# Editing a minibinder against ribosomal protein bS6

The target was small ribosomal subunit protein bS6 from Candidatus Roizmanbacteria.

Target sequence: MNIYELVFITKDGDIALLKNTEKIISSFEGKVTSQEDLGMKQFAYKIKGLTQGSYHVWKIQLMQNKIKELKNKFNLEEQIIRYLLLKNED

Starting binder sequence: ESEAEELEEKEKELKEEIMNLIIQLSRARIKLKKLQQESSGREDFPDYEDFDDGADIQLLRIYIKYIRKRLAKAIKKLKEVVEEKKKQ

This is the structural model for those sequences.
Amino acid sequence: MNIYELVFITKDGDIALLKNTEKIISSFEGKVTSQEDLGMKQFAYKIKGLTQGSYHVWKIQLMQNKIKELKNKFNLEEQIIRYLLLKNED
Amino acid sequence: ESEAEELEEKEKELKEEIMNLIIQLSRARIKLKKLQQESSGREDFPDYEDFDDGADIQLLRIYIKYIRKRLAKAIKKLKEVVEEKKKQ
């Protein structure tokens, strides 16, 4: 398992959206080891027609061979506006 | 004494956290520079409509700001632990 930092934006800070994101990660045998909520922030320019979003920085553990599947699932989630997955190397 | 051991252990943990944060910050800044170079009109991108490099840059800038805040907080905590050790 490798450690990743997941930076993502949701349309709002609804806790149900965060729990669903946890379930998605768990469905690929991943583990969320920390969650930081940076709050609602205005965008410097519109993203998908929105002027603001709720920012989150999570630390997750996931098998490298599951990354593509996780990204495919995130790409289908309408409530996740944008995400960036950053690998923490040894 | 157990209080002195606790402070020594906390100092070690904070130093390790600070080093890890410095590494994370360095890696994030390298990625940001790479994204900015890629967005400066690289003609190799096959589909501009699906590419939103401004959003990725914005995300990474927020992440860098977050790591810098964590680093400053950890440094402050380390200074407090060092001062407390002097009182022991």
């Amino acid at each position: 398992m490798n450690i990743y930092e997941l930076v993502f934006i949701t349309k709002d800070g609804d806790i149900a959206l965060l729990k669903n994101t946890e379930k998605i990660i768990s469905s690929f045998e991943g583990k969320v080891t920390s969650q930081e909520d940076l709050g609602m922030k205005q965008f410097a320019y519109k993203i998908k027609g929105l002027t603001q979003g709720s920012y989150h920085v999570w630390k997750i553990q996931l098998m490298q061979n599951k990354i593509k599947e996780l990204k495919n699932k995130f790409n289908l989630e309408e409530q996740i506006i944008r995400y960036l997955l950053l690998k923490n190397e040894d | 004494e157990s209080e002195a051991e606790e402070l020594e252990e906390k100092e070690k943990e904070l130093k390790e956290e600070i080093m890890n944060l410095i590494i994370q910050l360095s890696r994030a800044r390298i990625k940001l520079k790479k994204l900015q170079q890629e967005s400066s009109g690289r003609e190799d991108f096959p589909d501009y409509e699906d590419f939103d490099d401004g959003a990725d840059i914005q995300l990474l800038r927020i992440y860098i700001k977050y790591i810098r805040k964590r680093l400053a907080k950890a440094i402050k905590k380390l200074k407090e632990v060092v001062e407390e050790k002097k009182k022991q």

All structures and binding outcomes were computed from models of the complex, and none was measured.

## 1. I62N, Y63H and Y66V

With I62N, Y63H and Y66V, all in binder helix 2, the candidate ranked far worse than the starting design. Originally, I62 lay against target K41 and Y55, Y63 hydrogen-bonded to target E5 and touched V7, V57 and L86, and Y66 covered target E36, L38 and V57. The candidate could not be placed reliably on the target. Shrinking these side chains together probably removed too much nonpolar surface.

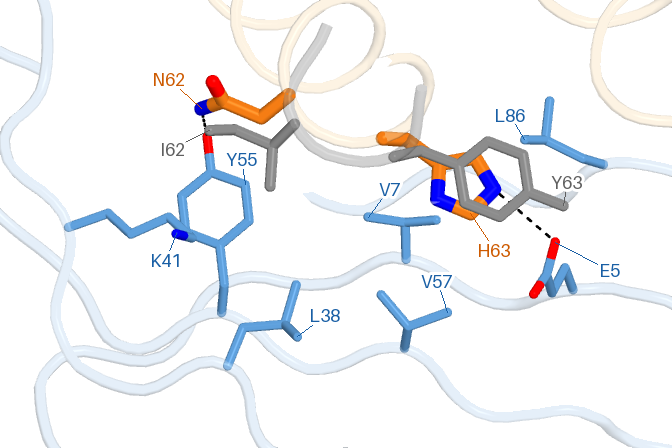
Y63H and I62N near target E5, V7, K41 and Y55, with old side chains in gray, new ones in orange and target residues in blue. Throughout, dashed lines are the polar contacts of just the one model drawn; a bond that most other predictions lack is treated as absent in the text.

## 2. D56M and I62V

D56M and I62V greatly improved predicted binding. In helix 2, D56 had formed a salt bridge with target R82, whereas M56 packed against both R82 and L84. V62 kept the contacts with target K41 and Y55. Binder R27 and Y66 gained hydrogen bonds to the target's K87 backbone and E36, respectively, and binder K31 reached target L84. Methionine plausibly suited the leucine and the aliphatic stem of the arginine, although neither edit was tested alone. The candidate became the running best.

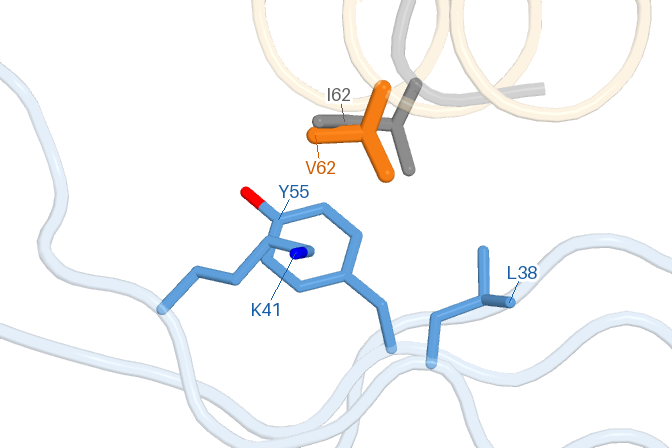
I62V beside target L38, K41 and Y55.

## 3. Q24D and L59D

The candidate carrying Q24D and L59D ranked worse than the running best. In helix 1, Q24 had hydrogen-bonded to target N88, while D24 sat near the like charge of target E5. L59 had rested on target V7, I9, R82, Y83 and L84. D59 gained a salt bridge to R82 and a hydrogen bond to target Y55, but the binder shifted and its Y63 lost the bond to E5. The new polar contacts apparently did not repay the cost of putting charge on a hydrophobic patch.

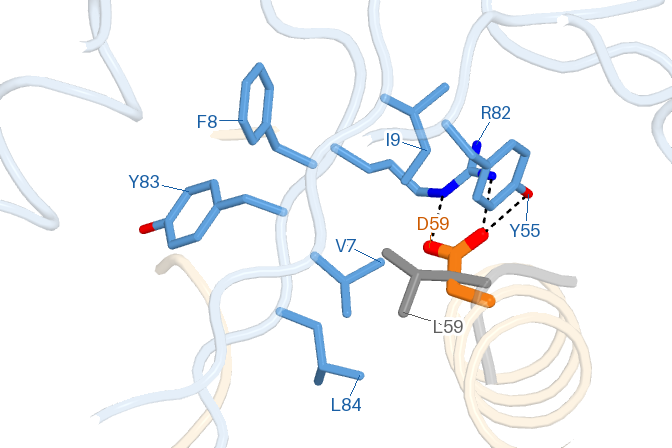
L59D among target V7, I9, Y55, R82, Y83 and L84.

## 4. Q24L, V62L and Y66D

Predicted binding was weaker with Q24L, V62L and Y66D. L24 replaced the hydrogen bond to target N88 with packing against E5 and N88, and L62 touched the same residues as valine. D66 retained contact with target L38 but lost V57 and put a negative charge beside target E36, the tyrosine's former hydrogen-bond partner. Binder M56 also left target R82. Either repulsion at position 66 or extra bulk at 62 could have contributed.

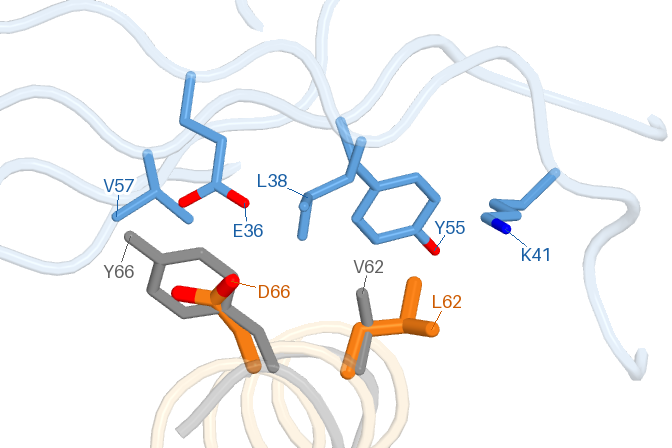
Y66D and V62L with target E36, L38, K41, Y55 and V57.

## 5. D52S and G54Q

D52S and G54Q, both in helix 2, left predicted binding essentially unchanged. D52 had only grazed target R82, and S52 made a backbone hydrogen bond to it. G54 had bonded to target Y45 through its backbone, while Q54 both hydrogen-bonded to and packed against that loop residue. These modest gains brought no net advantage, and the edits were not kept.

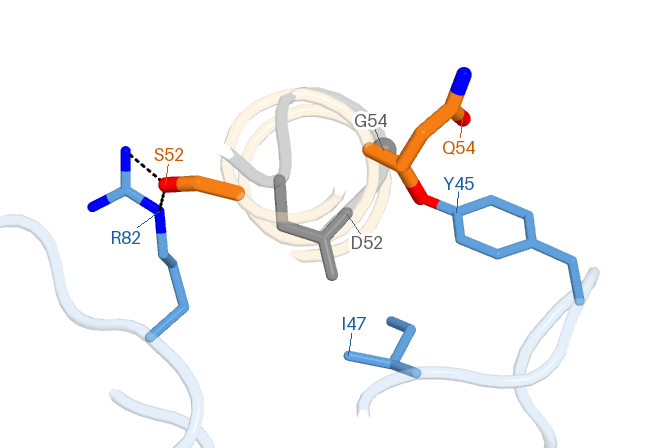
G54Q and D52S near target Y45, I47 and R82.

## 6. M56F, L59V and L60I

Combining M56F, L59V and L60I sharply reduced predicted binding. F56 kept methionine's contact with target R82 but lost L84. The shorter V59 still touched target V7, I9 and L84 but no longer reached R82 or Y83. I60 packed against L84, which leucine had only brushed. All the new side chains were hydrophobic, suggesting that this part of the strand surface also required the appropriate length and shape.

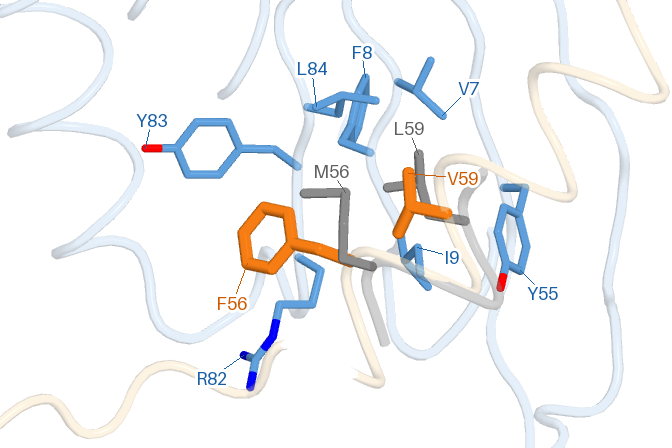
L59V and M56F with target V7, I9, R82, Y83 and L84.

## 7. Q24L and F51Q

With Q24L and F51Q, the candidate ranked better. L24 gave up glutamine's hydrogen bond to target N88 and packed against E5 and L86, while binder N20 gained a hydrogen bond to the target's E89 backbone. Position 51, in helix 2, had no consistent target contact before or after. Leucine against L86 offered a plausible explanation, but Q24L had also appeared in the weaker candidate 4, and a role for F51Q could not be excluded. Both edits entered the running best.

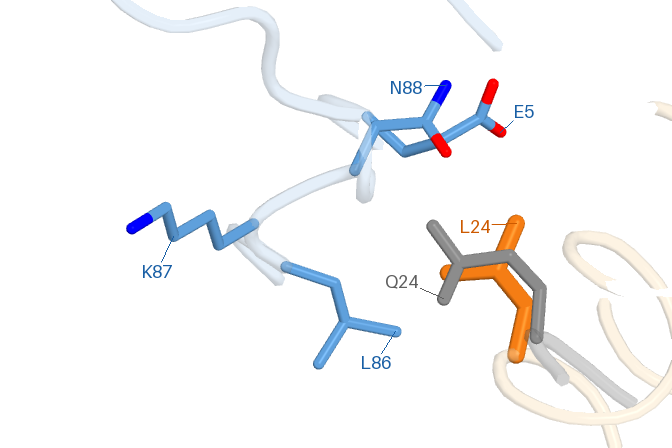
Q24L beside target E5, L86, K87 and N88.

## 8. D52V, A55D and L60V

D52V, A55D and L60V weakened predicted binding. V52 lost the backbone hydrogen bond that D52 made to target R82 in the running best. D55 kept alanine's contacts with target I47 and R82 and added a salt bridge to R82, while position 60 remained marginal. Binder L24 left target L86, M56 left L84, and N20 lost its bond to E89. As in candidate 3, an added salt bridge did not seem to compensate for lost packing.

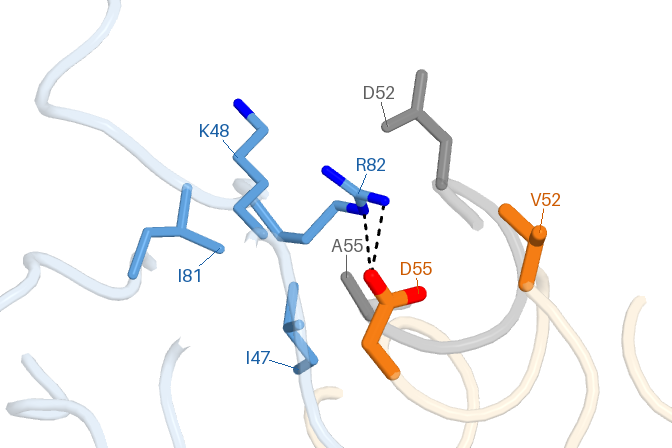
A55D and D52V near target I47, K48, I81 and R82.

## 9. N20F, I23V and D52V

The combination of N20F, I23V and D52V ranked worse. In helix 1, F20 lost asparagine's hydrogen bond to the target's E89 backbone and only skimmed N88, and the shorter V23 no longer reached E89. Binder R27 also lost its salt bridge to E89. V52 detached from target R82, although binder D53 formed a salt bridge there. A looser hold on the target's acidic C-terminal tail may have contributed.

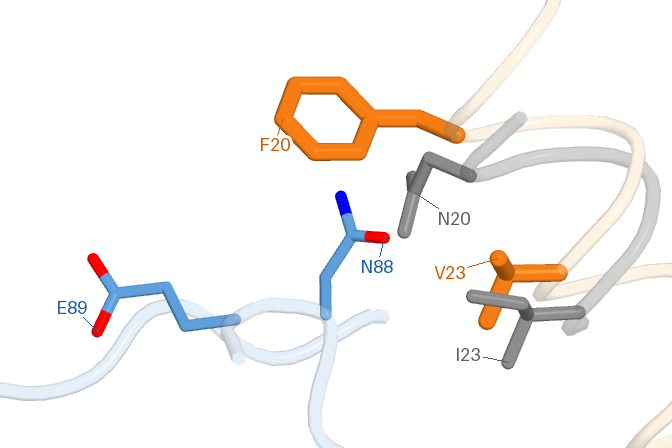
N20F and I23V with target N88 and E89.

## 10. R27Y, M56L and Q58M

Predicted binding was reduced by R27Y, M56L and Q58M. In helix 1, R27 had bonded to the target's K87 backbone and paired with E89, whereas Y27 only packed against L86. Binder N20 lost its bond to E89 too. L56 preserved methionine's contacts. M58 traded a hydrogen bond to the target's A44 backbone for broader packing along F43, A44, Y45 and I47. Removing a positive charge beside the acidic tail was a likely cost, though it was not isolated.

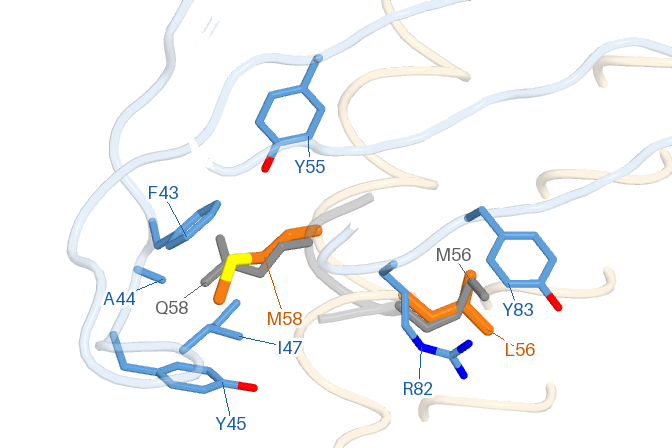
Q58M and M56L near target F43, A44, Y45, I47, R82 and Y83.

## 11. E1M, E16R and G54Q

E1M, E16R and G54Q strengthened predicted binding. Position 1, at the binder's N-terminus, made no lasting target contact in either form. In helix 1, R16 lightly touched target D90, which glutamate had not. Q54 lost glycine's backbone bond to target Y45 and only grazed Y45 and I47, while binder Q51 gained a hydrogen bond to the target's K48 backbone. A charge reversal near the acidic tail may have helped, but these sparse contacts did not settle the cause, and G54Q had brought no gain in candidate 5. All three edits were carried forward.

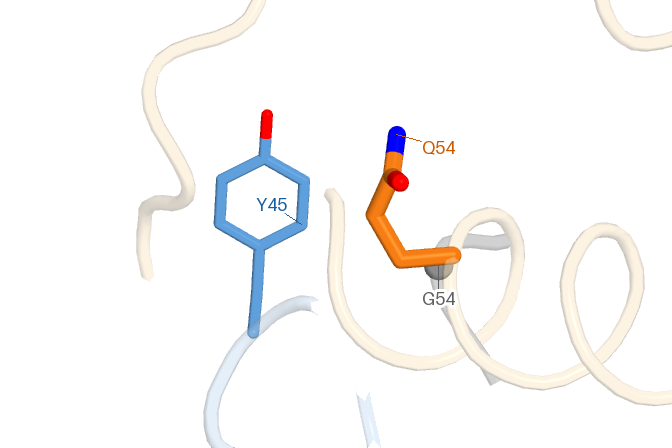
G54Q beside target Y45.

## 12. D44L, A55G and L59F

With D44L, A55G and L59F, the candidate ranked far worse. Loop position 44 stayed clear of the target. G55 gave up most of alanine's packing against target I47 and R82. F59 kept leucine's partners and added target Y55, yet binder Q51 and D52 lost their hydrogen bonds and M56 lost contact with R82. The larger ring may have displaced its neighbors, and glycine may have destabilized helix 2.

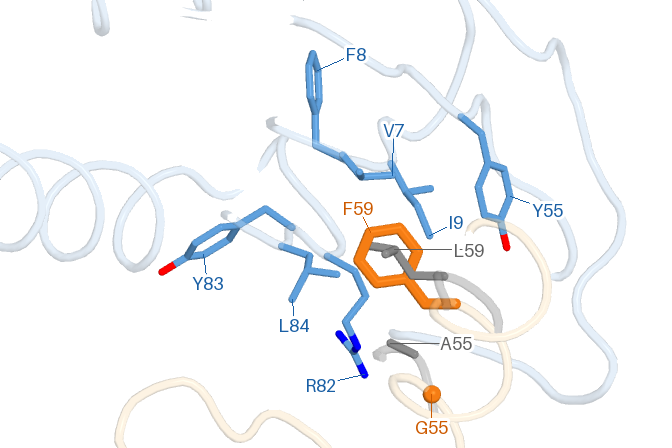
L59F and A55G with target V7, I9, Y55, R82, Y83 and L84.

## 13. N20Q and L24I

N20Q and L24I gave weaker predicted binding. N20 had only loosely touched the target's tail, whereas Q20 hydrogen-bonded to D90. I24 met target E5 and L86 just as leucine had. Binder L60 gained packing against target L84, and I23 lost contact with E89. These small changes did not clearly explain the decline.

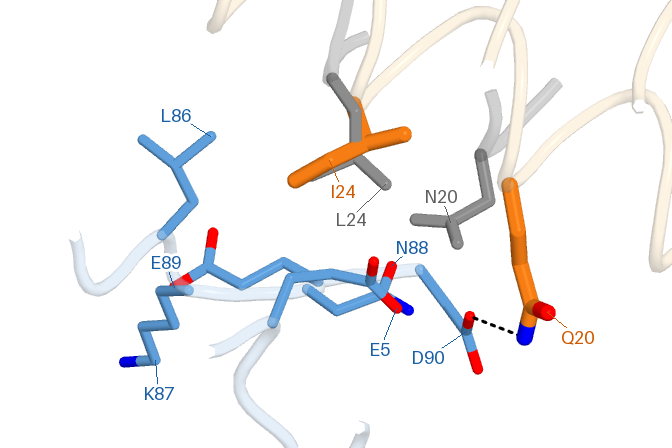
L24I and N20Q near target E5, L86, N88, E89 and D90.

## 14. D44N, Q54N and Y66E

Predicted binding was about the same after D44N, Q54N and Y66E, and the running best stood. N44 remained away from the target, while N54 replaced glutamine's light contacts with a hydrogen bond to the target's K46 backbone. Binder Q58 gained one to the Y45 backbone. E66 kept target L38 but lost V57 and the bond to E36, whose charge it now shared. The new bonds may have offset this, or position 66 was more tolerant than candidate 4 had suggested.

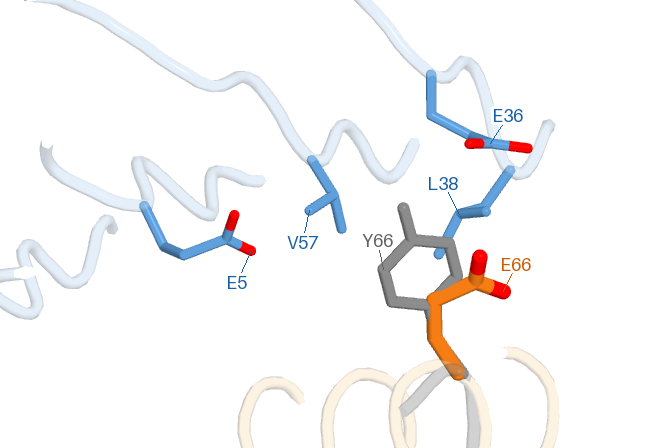
Y66E with target E5, E36, L38 and V57.

## 15. N20G, Q58A and Q88N

The candidate with N20G, Q58A and Q88N ranked level with the running best and was not adopted. G20 lost asparagine's faint contacts with the target's tail, and binder position 88 stayed out of contact. A58 lost the hydrogen bond to target A44 and most of its packing against F43, while binder D52 gained a salt bridge to target K48. Neither N20 nor Q58 appeared essential in this setting.

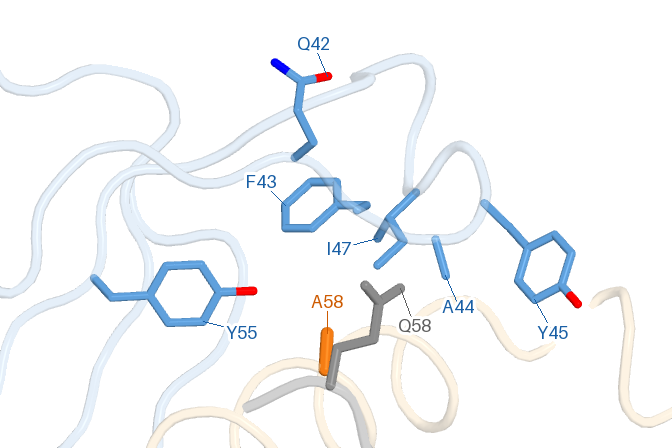
Q58A near target F43, A44, Y45, I47 and Y55.

## 16. E17K and K73R

E17K in helix 1 and K73R in helix 2 made no appreciable difference to predicted binding and were not retained. Neither position engaged the target before or after. Binder I23 lost contact with target E89, as it also had in candidates 13 and 14, suggesting that this contact mattered little by itself.

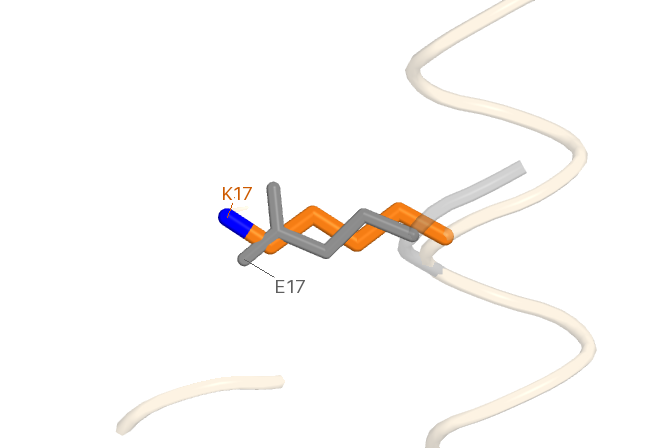
E17K, with no target residue close enough to be drawn.

## 17. K34E and I67L

Predicted binding was unchanged with K34E and I67L, so the running best was kept. Position 34 in helix 1 and position 67 in helix 2 had no persistent target contact with either side chain, which was consistent with the neutral result.

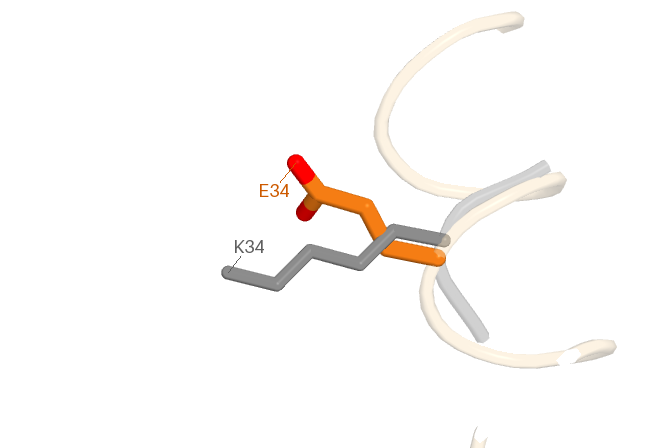
K34E, with no target residue near enough to be shown.

## Final design and target preferences

The best design overall was candidate 11, carrying E1M, E16R, Q24L, F51Q, G54Q, D56M and I62V. It ranked far better than the starting design, and its interface was predicted with confidence.

Final binder sequence: MSEAEELEEKEKELKREIMNLIILLSRARIKLKKLQQESSGREDFPDYEDQDDQAMIQLLRVYIKYIRKRLAKAIKKLKEVVEEKKKQ

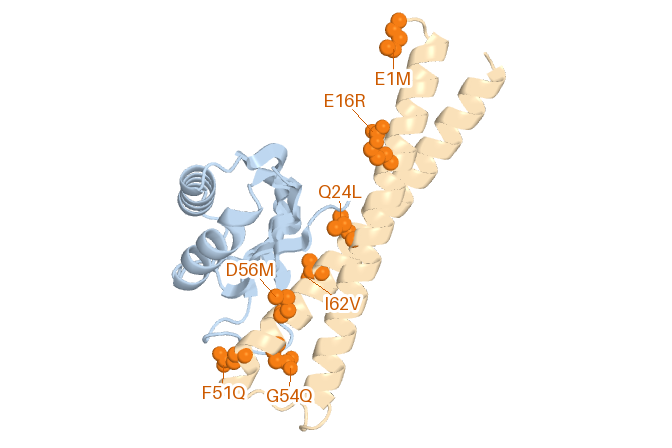
The final complex, with the target in pale blue, the binder in pale orange and side chains that differ from the start as orange spheres.

The predictions favored a closely fitted, largely nonpolar face of helix 2 against the target's strands. Leucine at binder position 59 covered target V7, I9, R82, Y83 and L84, and every candidate replacing it, whether with aspartate, valine or phenylalanine, ranked worse. Around it, the preferred side chains were a small alanine at 55, a flexible methionine at 56, a compact valine at 62 and tyrosine at 63, which combined packing with a hydrogen bond to target E5. Binder Y66 similarly engaged target E36, L38 and V57, although one candidate tolerated glutamate there.

On helix 1, the predictions favored leucine at 24 against target L86 and arginine at 27 to engage the K87 backbone and E89. Binder positions 20, 54 and 58 accepted some variation.

The patterns to avoid were aspartate at 24, 55 or 59, valine at 52, glycine at 55, and shrinking positions 62, 63 and 66 together. Salt bridges to target R82 did not rescue candidates that lost packing. Because every candidate combined edits, these preferences remained inferences about individual positions.